# Mutating a minibinder against SecB

Our target is the preprotein translocase subunit SecB from Fibrobacteraceae.

Target sequence: MKEKFKELLGLLQLADIRFMESHEAVVFYPEELEKGEQAEVKTGQAFANEDPAVNNGNLLFRIKYEINFAVRGKDYFKTQYVIAVIFTTSDLEKSLELLKDEKLKEVFIRQQLNRTLWTVLRGTVLDAFNRHSLKPLPLPWLM

Starting minibinder: MKIELWKEGDGLELYIATKYGPKDYGEYAEALSLYMDMLEDEFDELLEKYERIKGKLSDDEAAEALLEFMRELRERREREMEEES

Structure prediction before any mutation:
């Protein structure tokens, strides 16, 4: 797997990250948290099992993220994003052959794509708090 | 810190409740980072452990046990990738 993973990474170049869907909703404006109060975060991720899609010789992977913030057990800010990550490849046939290995594909998605998207997602969620006049909770989303 | 886990459709779901403070943020950030990298079979193992211990440990004790297991799962995966040809 290590050699196949290295080969796959050598074929692919990140071409684009597209937010296909974005949803951000304030349910209510909470009172500020005090020292010792809990901040609650609910997060989910899913990827399409039929990925990658091929479009004009490029590879497309889609990942859905849900990130909801709650206080005292009640959601107050809900976010949902569907993100497409697009790669060019120097060898489409070989890339698709490698990605038929379902374990390799999942490692690529979970470790390469999610780590790339994590940084973008942290910035996106921070901006979402600001755009909605919410004080960001003291959460370490800046990792 | 409190951790809950479940699957919903194709989604791998994580809930974290954490107290406001530097120590709690470090553990929250680590748990979230480990979750984001987690393969589905690793998540299934973690979910089995969660189901065995929930309701039997305090929230803090359960979260500590889950976080330690998440670290072990990552270490196992990294070791297996290093050793495979």
């Amino acid at each position: 797997m290590k050699e196949k993973f290295k080969e796959l990474l050598g074929l692919l170049q990140l071409a684009d990250i597209r937010f296909m869907e974005s949803h951000e909703a304030v349910v209510f404006y909470p009172e500020e948290l005090e020292k010792g109060e809990q901040a609650e975060v609910k997060t989910g991720q899913a990827f399409a099992n039929e990925d990658p899609a091929v479009n004009n010789g490029n590879l497309l992977f889609r990942i859905k993220y849900e990130i909801n913030f709650a206080v005292r057990g009640k959601d107050y800010f809900k976010t949902q994003y569907v993100i497409a990550v697009i790669f060019t490849t120097s060898d489409l046939e070989k890339s698709l052959e490698l990605l038929k290995d379902e374990k390799l594909k999942e490692v690529f998605i979970r470790q390469q794509l999610n780590r790339t998207l994590w940084t973008v997602l942290r910035g996106t969620v921070l901006d979402a708090f600001n755009r909605h006049s919410l004080k960001p909770l003291p959460l370490p989303w800046l990792m | 810190m409190k951790i809950e886990l479940w699957k919903e459709g194709d989604g791998l779901e994580l809930y974290i409740a954490t107290k406001y403070g530097p120590k709690d943020y470090g553990e929250y950030a680590e748990a979230l980072s480990l979750y984001m990298d987690m393969l589905e079979d690793e998540f299934d193992e973690l979910l089995e452990k969660y189901e065995r211990i929930k309701g039997k440990l305090s929230d803090d004790e359960a979260a500590e046990a889950l976080l330690e297991f998440m670290r072990e799962l990552r270490e196992r995966r990294e070791r297996e990738m290093e050793e495979e040809s």

Nothing here is measured; every structure and every outcome is a computed prediction.

## Y25W/M36N

Against the starting design, Y25W/M36N is predicted to leave binding about the same. W25 loses the tyrosine's hydrogen bond to the backbone of target P138. N36 gives up methionine's packing on target W118, but reaches L142 and hydrogen-bonds to Q45, so gains and losses may cancel. The starting design remains the parent sequence, the one we mutate next.

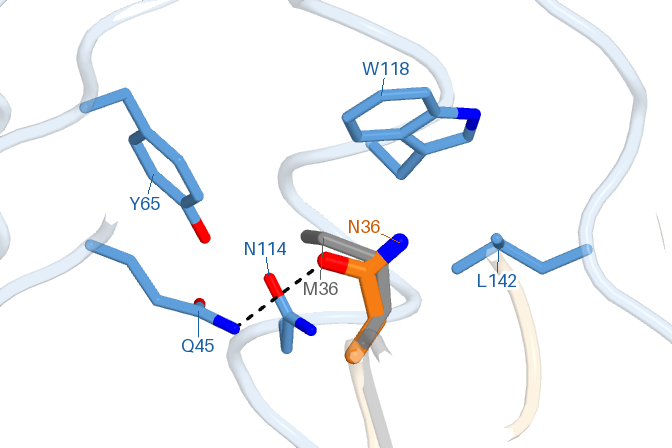
M36N beside target Q45, N114, W118 and L142, with the old side chain gray, the new one orange and target residues blue. Dashes in these pictures mark polar contacts in a single prediction; only those that persist from model to model count as bonds in the text.

## M36L/R77E

M36L/R77E likely favors complex formation, and by a wide margin. In the binder's first helix, L36 settles against target W118 and L142, a hydrophobic patch that plausibly suits a branched side chain. In the third helix, E77 hydrogen-bonds to target Q111, which arginine only grazed.

The binder also shifts, and its second strand changes register: L14 replaces L12 as the backbone partner of target Q45. We cannot divide the credit, and both mutations enter the parent sequence.

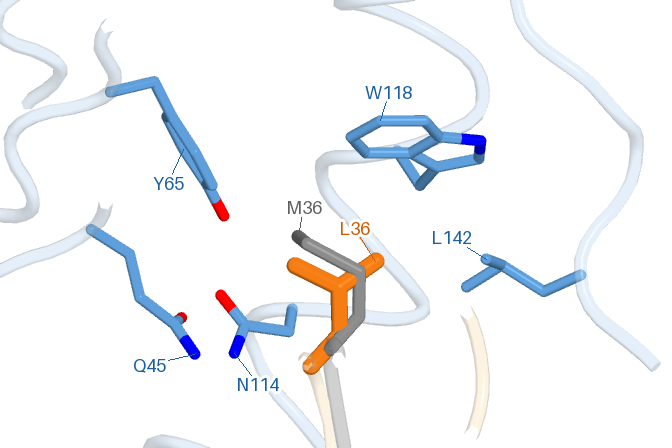
M36L among target Q45, Y65, N114, W118 and L142.

## P22H/Y25F

In the model, P22H/Y25F seems strongly unfavorable to binding. F25 still rests on target P140, whereas H22 loses proline's contact with target G36. Proline may also help organize the start of the first helix, though its effect is not isolated. We keep neither mutation.

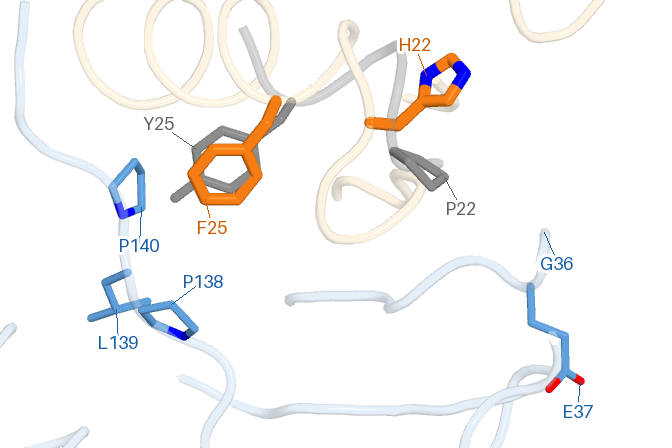
P22H/Y25F near target G36, E37 and P140.

## E13P/E30D/M81E

With E13P/E30D/M81E, the binder is predicted to hold the target far more loosely, and no reliable pose emerges. In the parent sequence, E13 forms a salt bridge with target K64, E30 touches target M143, and M81 lies against target M1, F5 and V107. Proline might distort the pairing strand, and E81 would bring charge to a hydrophobic patch.

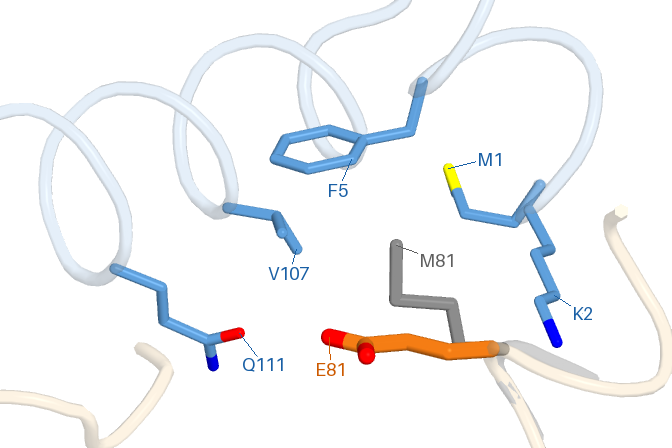
M81E overlaid on the parent pose, near target M1, K2, F5 and V107.

## I16G/Y28I/E40I

We would expect I16G/Y28I/E40I to bind much more weakly than the parent sequence. The variant cannot be placed with confidence, so we reason from the old contacts. Glycine may loosen the strand where I16 pairs with target T43, and I28 lacks the ring that covers target V41 and P140. Removing the binder's negative charge beside target E106 does not rescue the combination.

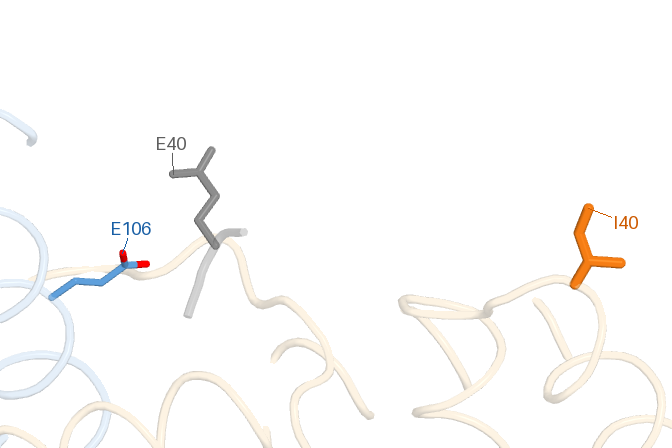
E40I overlaid on the parent pose, beside target E106.

## Y28V/D37L/M81W

Y28V/D37L/M81W is predicted to make a much poorer binder. The short V28 no longer reaches target V41 or P140, L37 cannot keep the salt bridge to target R115, and W81 loses target V107 and the backbone hydrogen bond to K2. The strand also slips back to its original register. Any of these could contribute.

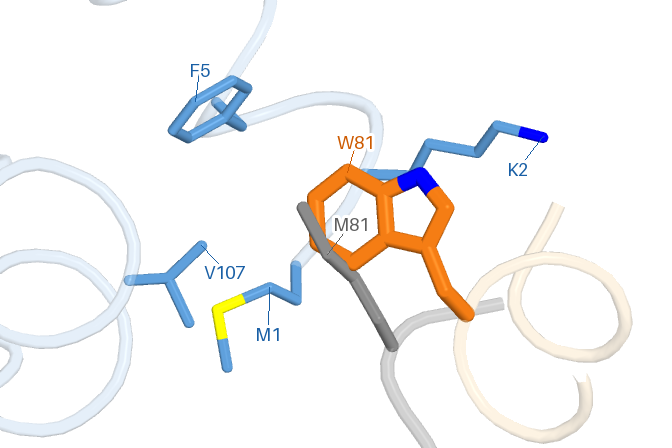
M81W against target M1, K2, F5 and V107.

## E13L/Y15F

E13L/Y15F likely disfavors complex formation, and strongly. It removes E13's salt bridge to target K64 and Y15's hydrogen bond to target E66. Binder positions 13 and 15 then take over the backbone pairing from 14 and 16, suggesting that the original side chains help hold the strand in register.

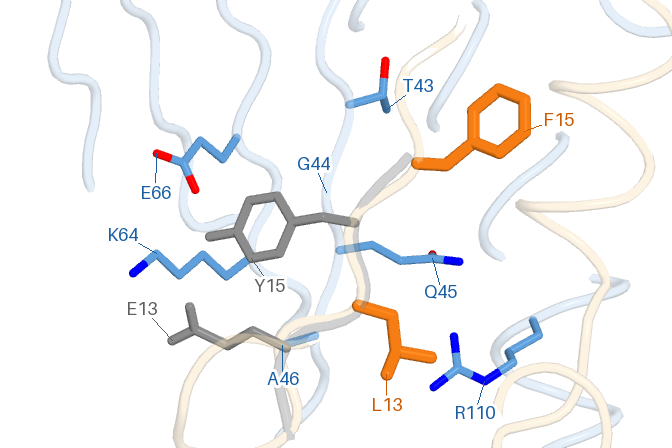
E13L/Y15F alongside target T43, Q45, K64 and E66.

## L14Y/I16L

Placed in the parent sequence, L14Y/I16L seems largely inconsequential for predicted binding. Both positions keep their backbone hydrogen bonds, to target Q45 and T43, which may explain the tolerance. Y14 adds a hydrogen bond to target R110, while binder E80 loses its salt bridge to target K103. The parent sequence stands.

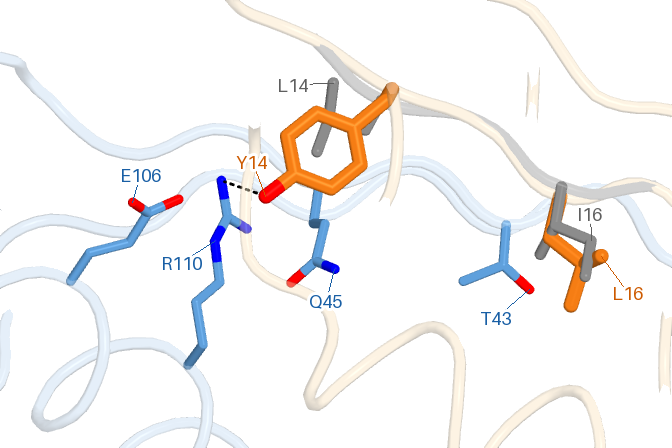
L14Y/I16L near target T43, Q45 and R110.

## D37N/S85N

With D37N/S85N, the binder is modelled to bind about as before, and we carry neither forward. N37 loses the salt bridge to target R115 but retains its contacts with Q111, while the terminal N85 leans on target M1. That salt bridge appears dispensable, at least in this combination.

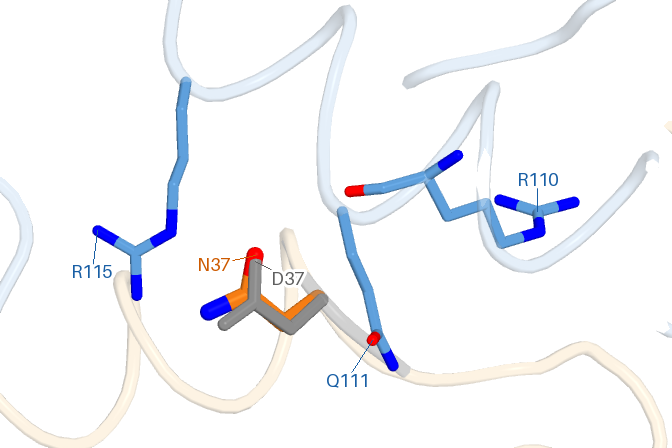
D37N beside target R110, Q111 and R115.

## E13Q/L14F/E30G

We would expect E13Q/L14F/E30G to bind far more weakly than the parent sequence. Neutral Q13 loses the salt bridge to target K64, F14 no longer pairs with target Q45, and G30 hardly reaches target M143. Since tyrosine is tolerated at position 14, an aromatic ring alone is an unlikely explanation. The lost charge pair, or glycine within a helix, may matter more.

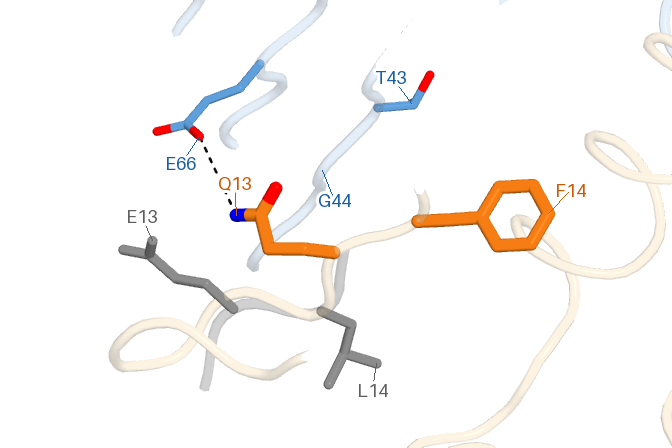
E13Q/L14F near target T43, G44 and E66, with the parent binder overlaid on the new pose.

## P22L/A29T

Against the parent sequence, P22L/A29T is predicted to give a far poorer binder. T29 keeps alanine's contacts with target P140 and M143. L22, however, lets go of target G36, and nearby binder K19 and Y20 lose their packing on target Q38 and A39. Suspicion again falls on replacing P22, though again it is not the only mutation.

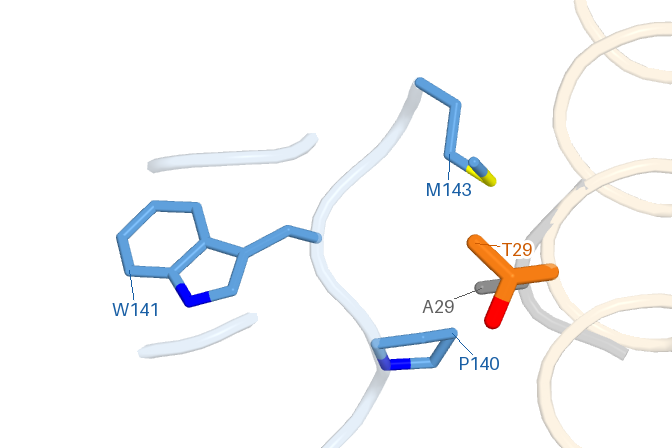
A29T beside target P140, W141 and M143.

## Y15W/L39R/E40R

Y15W/L39R/E40R likely favors complex formation. W15 gives up a hydrogen bond to target E66 but spreads its larger ring across K42, T43, G44 and E66. At binder position 40, arginine turns a like-charge encounter with target E106 into a salt bridge, and hydrogen-bonds to target N49 and the backbone of F47.

There are possible costs, since R39 sits near target K103 and R40 near target R110, all positively charged. The gains apparently outweigh them, and all three mutations join the parent sequence.

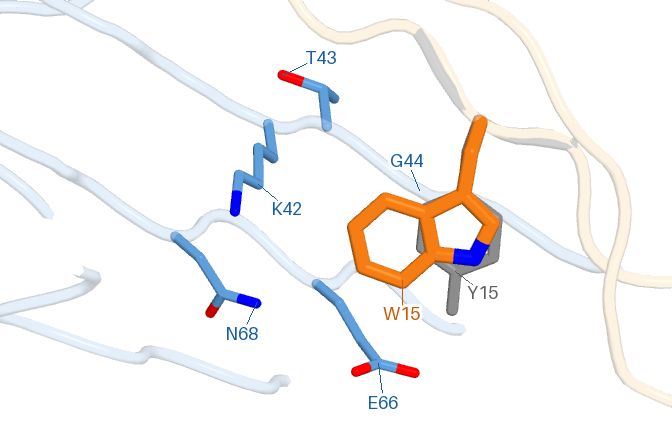
Y15W over target K42, T43, G44 and E66.

## D37N/R39Y/R74L

In this new parent sequence, D37N/R39Y/R74L seems unfavorable to predicted binding. Y39 relieves the like-charge contact with target K103, but N37 loses target R115, L74 loses a hydrogen bond to target Q111, and binder R40 loses its salt bridge to target E106. The earlier tolerance of D37N points tentatively to the other changes.

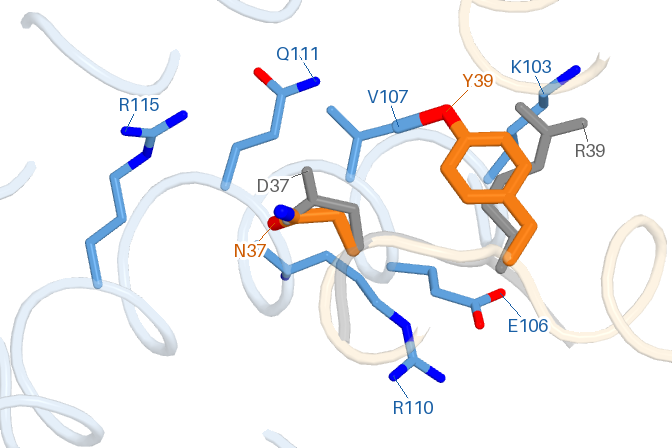
D37N/R39Y near target K103, E106, Q111 and R115.

## M1Y/I16E/D37Q

With M1Y/I16E/D37Q, the binder is predicted to bind much more loosely, and we have no trustworthy pose to tell us why. In the parent sequence, M1 only brushes the target, D37 pairs with target R115, and I16 bonds to the backbone of target T43. Position 16 accepts leucine, so it may need a hydrophobic side chain.

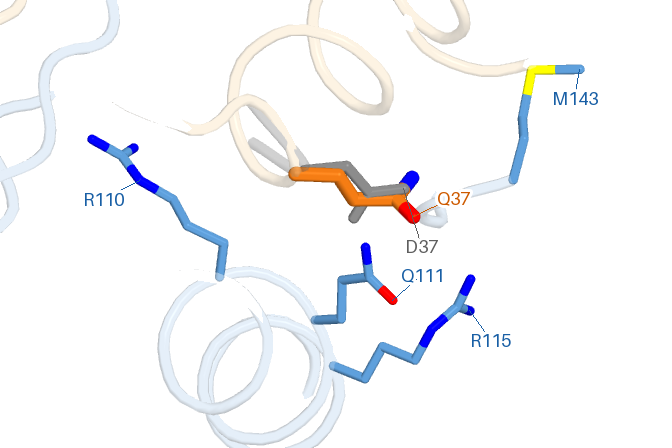
D37Q with target R110, Q111, R115 and M143.

## L32S/Y35T/L36Y

We would expect much weaker binding from L32S/Y35T/L36Y, which also lacks a dependable pose. In the parent sequence, L32 and L36 both press on target W118, while Y35 hydrogen-bonds to the target backbone at T43 and Q45. Small, polar serine and threonine probably leave this central surface poorly filled.

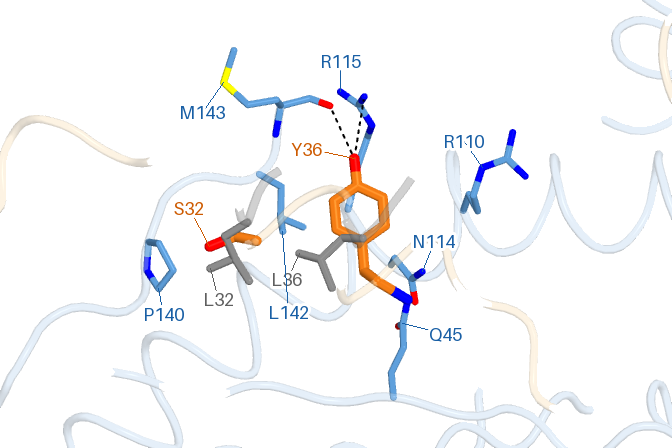
L32S/L36Y with target Q45, N114, P140 and L142.

## L14W/Y28W/S33W

L14W/Y28W/S33W is predicted to leave us with a poorer binder. W14 adds packing on target R110, and W28 on target L139. But W33 loses serine's hydrogen bond to the backbone of target M143, and binder E30 loses that residue too. The added bulk may fit badly against the target's C-terminus.

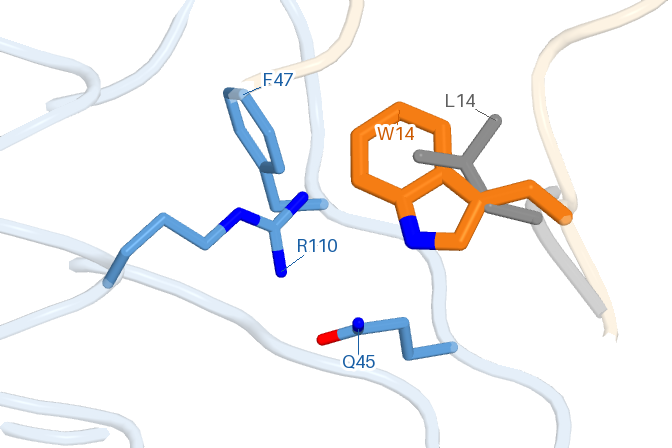
L14W near target Q45, F47 and R110.

## Y25M/L36Y

Y25M/L36Y likely disfavors complex formation. M25 loses the ring's contact with target P140. Y36 reaches further than leucine, touching target Y65 and hydrogen-bonding to T43, yet binder L32 loses its packing on that threonine and Y35 its hydrogen bond to it. The salt bridge from binder R40 to target E106 also goes. Tyrosine may be gaining contacts at its neighbors' expense.

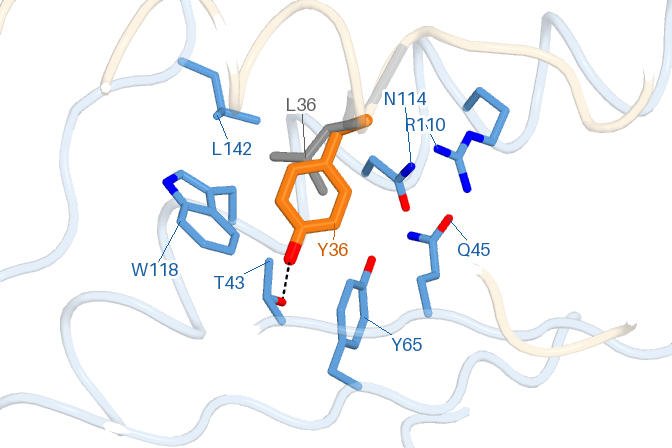
L36Y among target T43, Y65, W118 and L142.

## What SecB wants from a binder

The best design carries Y15W/M36L/L39R/E40R/R77E and is predicted, with a confident interface, to bind far better than the start.

Final sequence: MKIELWKEGDGLELWIATKYGPKDYGEYAEALSLYLDMRRDEFDELLEKYERIKGKLSDDEAAEALLEFMRELREREEREMEEES

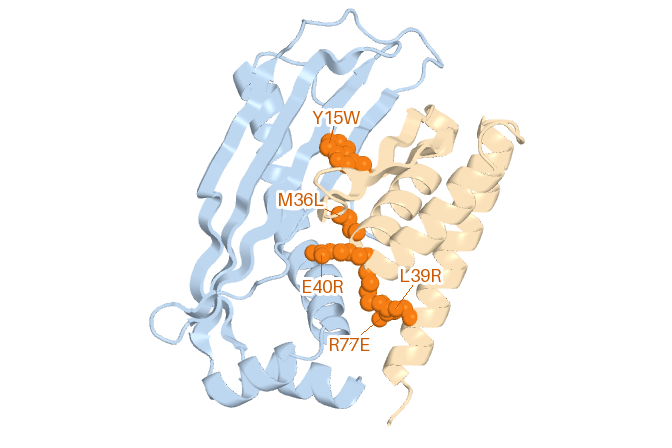
The final complex, with the target pale blue, the binder pale orange and the mutated side chains as orange spheres.

The predictions favor a binder strand whose positions 14, 16, 18 and 20 pair with target Q45, T43, V41 and A39. Along it, they favor an acid at 13 facing target K64, a broad aromatic at 15 and a hydrophobic residue at 16.

In the first helix, they favor proline at 22, tyrosines at 25, 28 and 35, a small hydrogen-bonding residue at 33, and leucines at 32 and 36 against target W118. Further along, the preferred design sets R40 against target E106, E77 against target Q111, and M81 against the target's N-terminus.

Because the mutations come in groups, these assignments remain inferences. With that caution, the predictions argue against replacing P22, putting proline or glycine in the pairing strand, shrinking the helix's central side chains, or adding bulk that displaces neighboring contacts.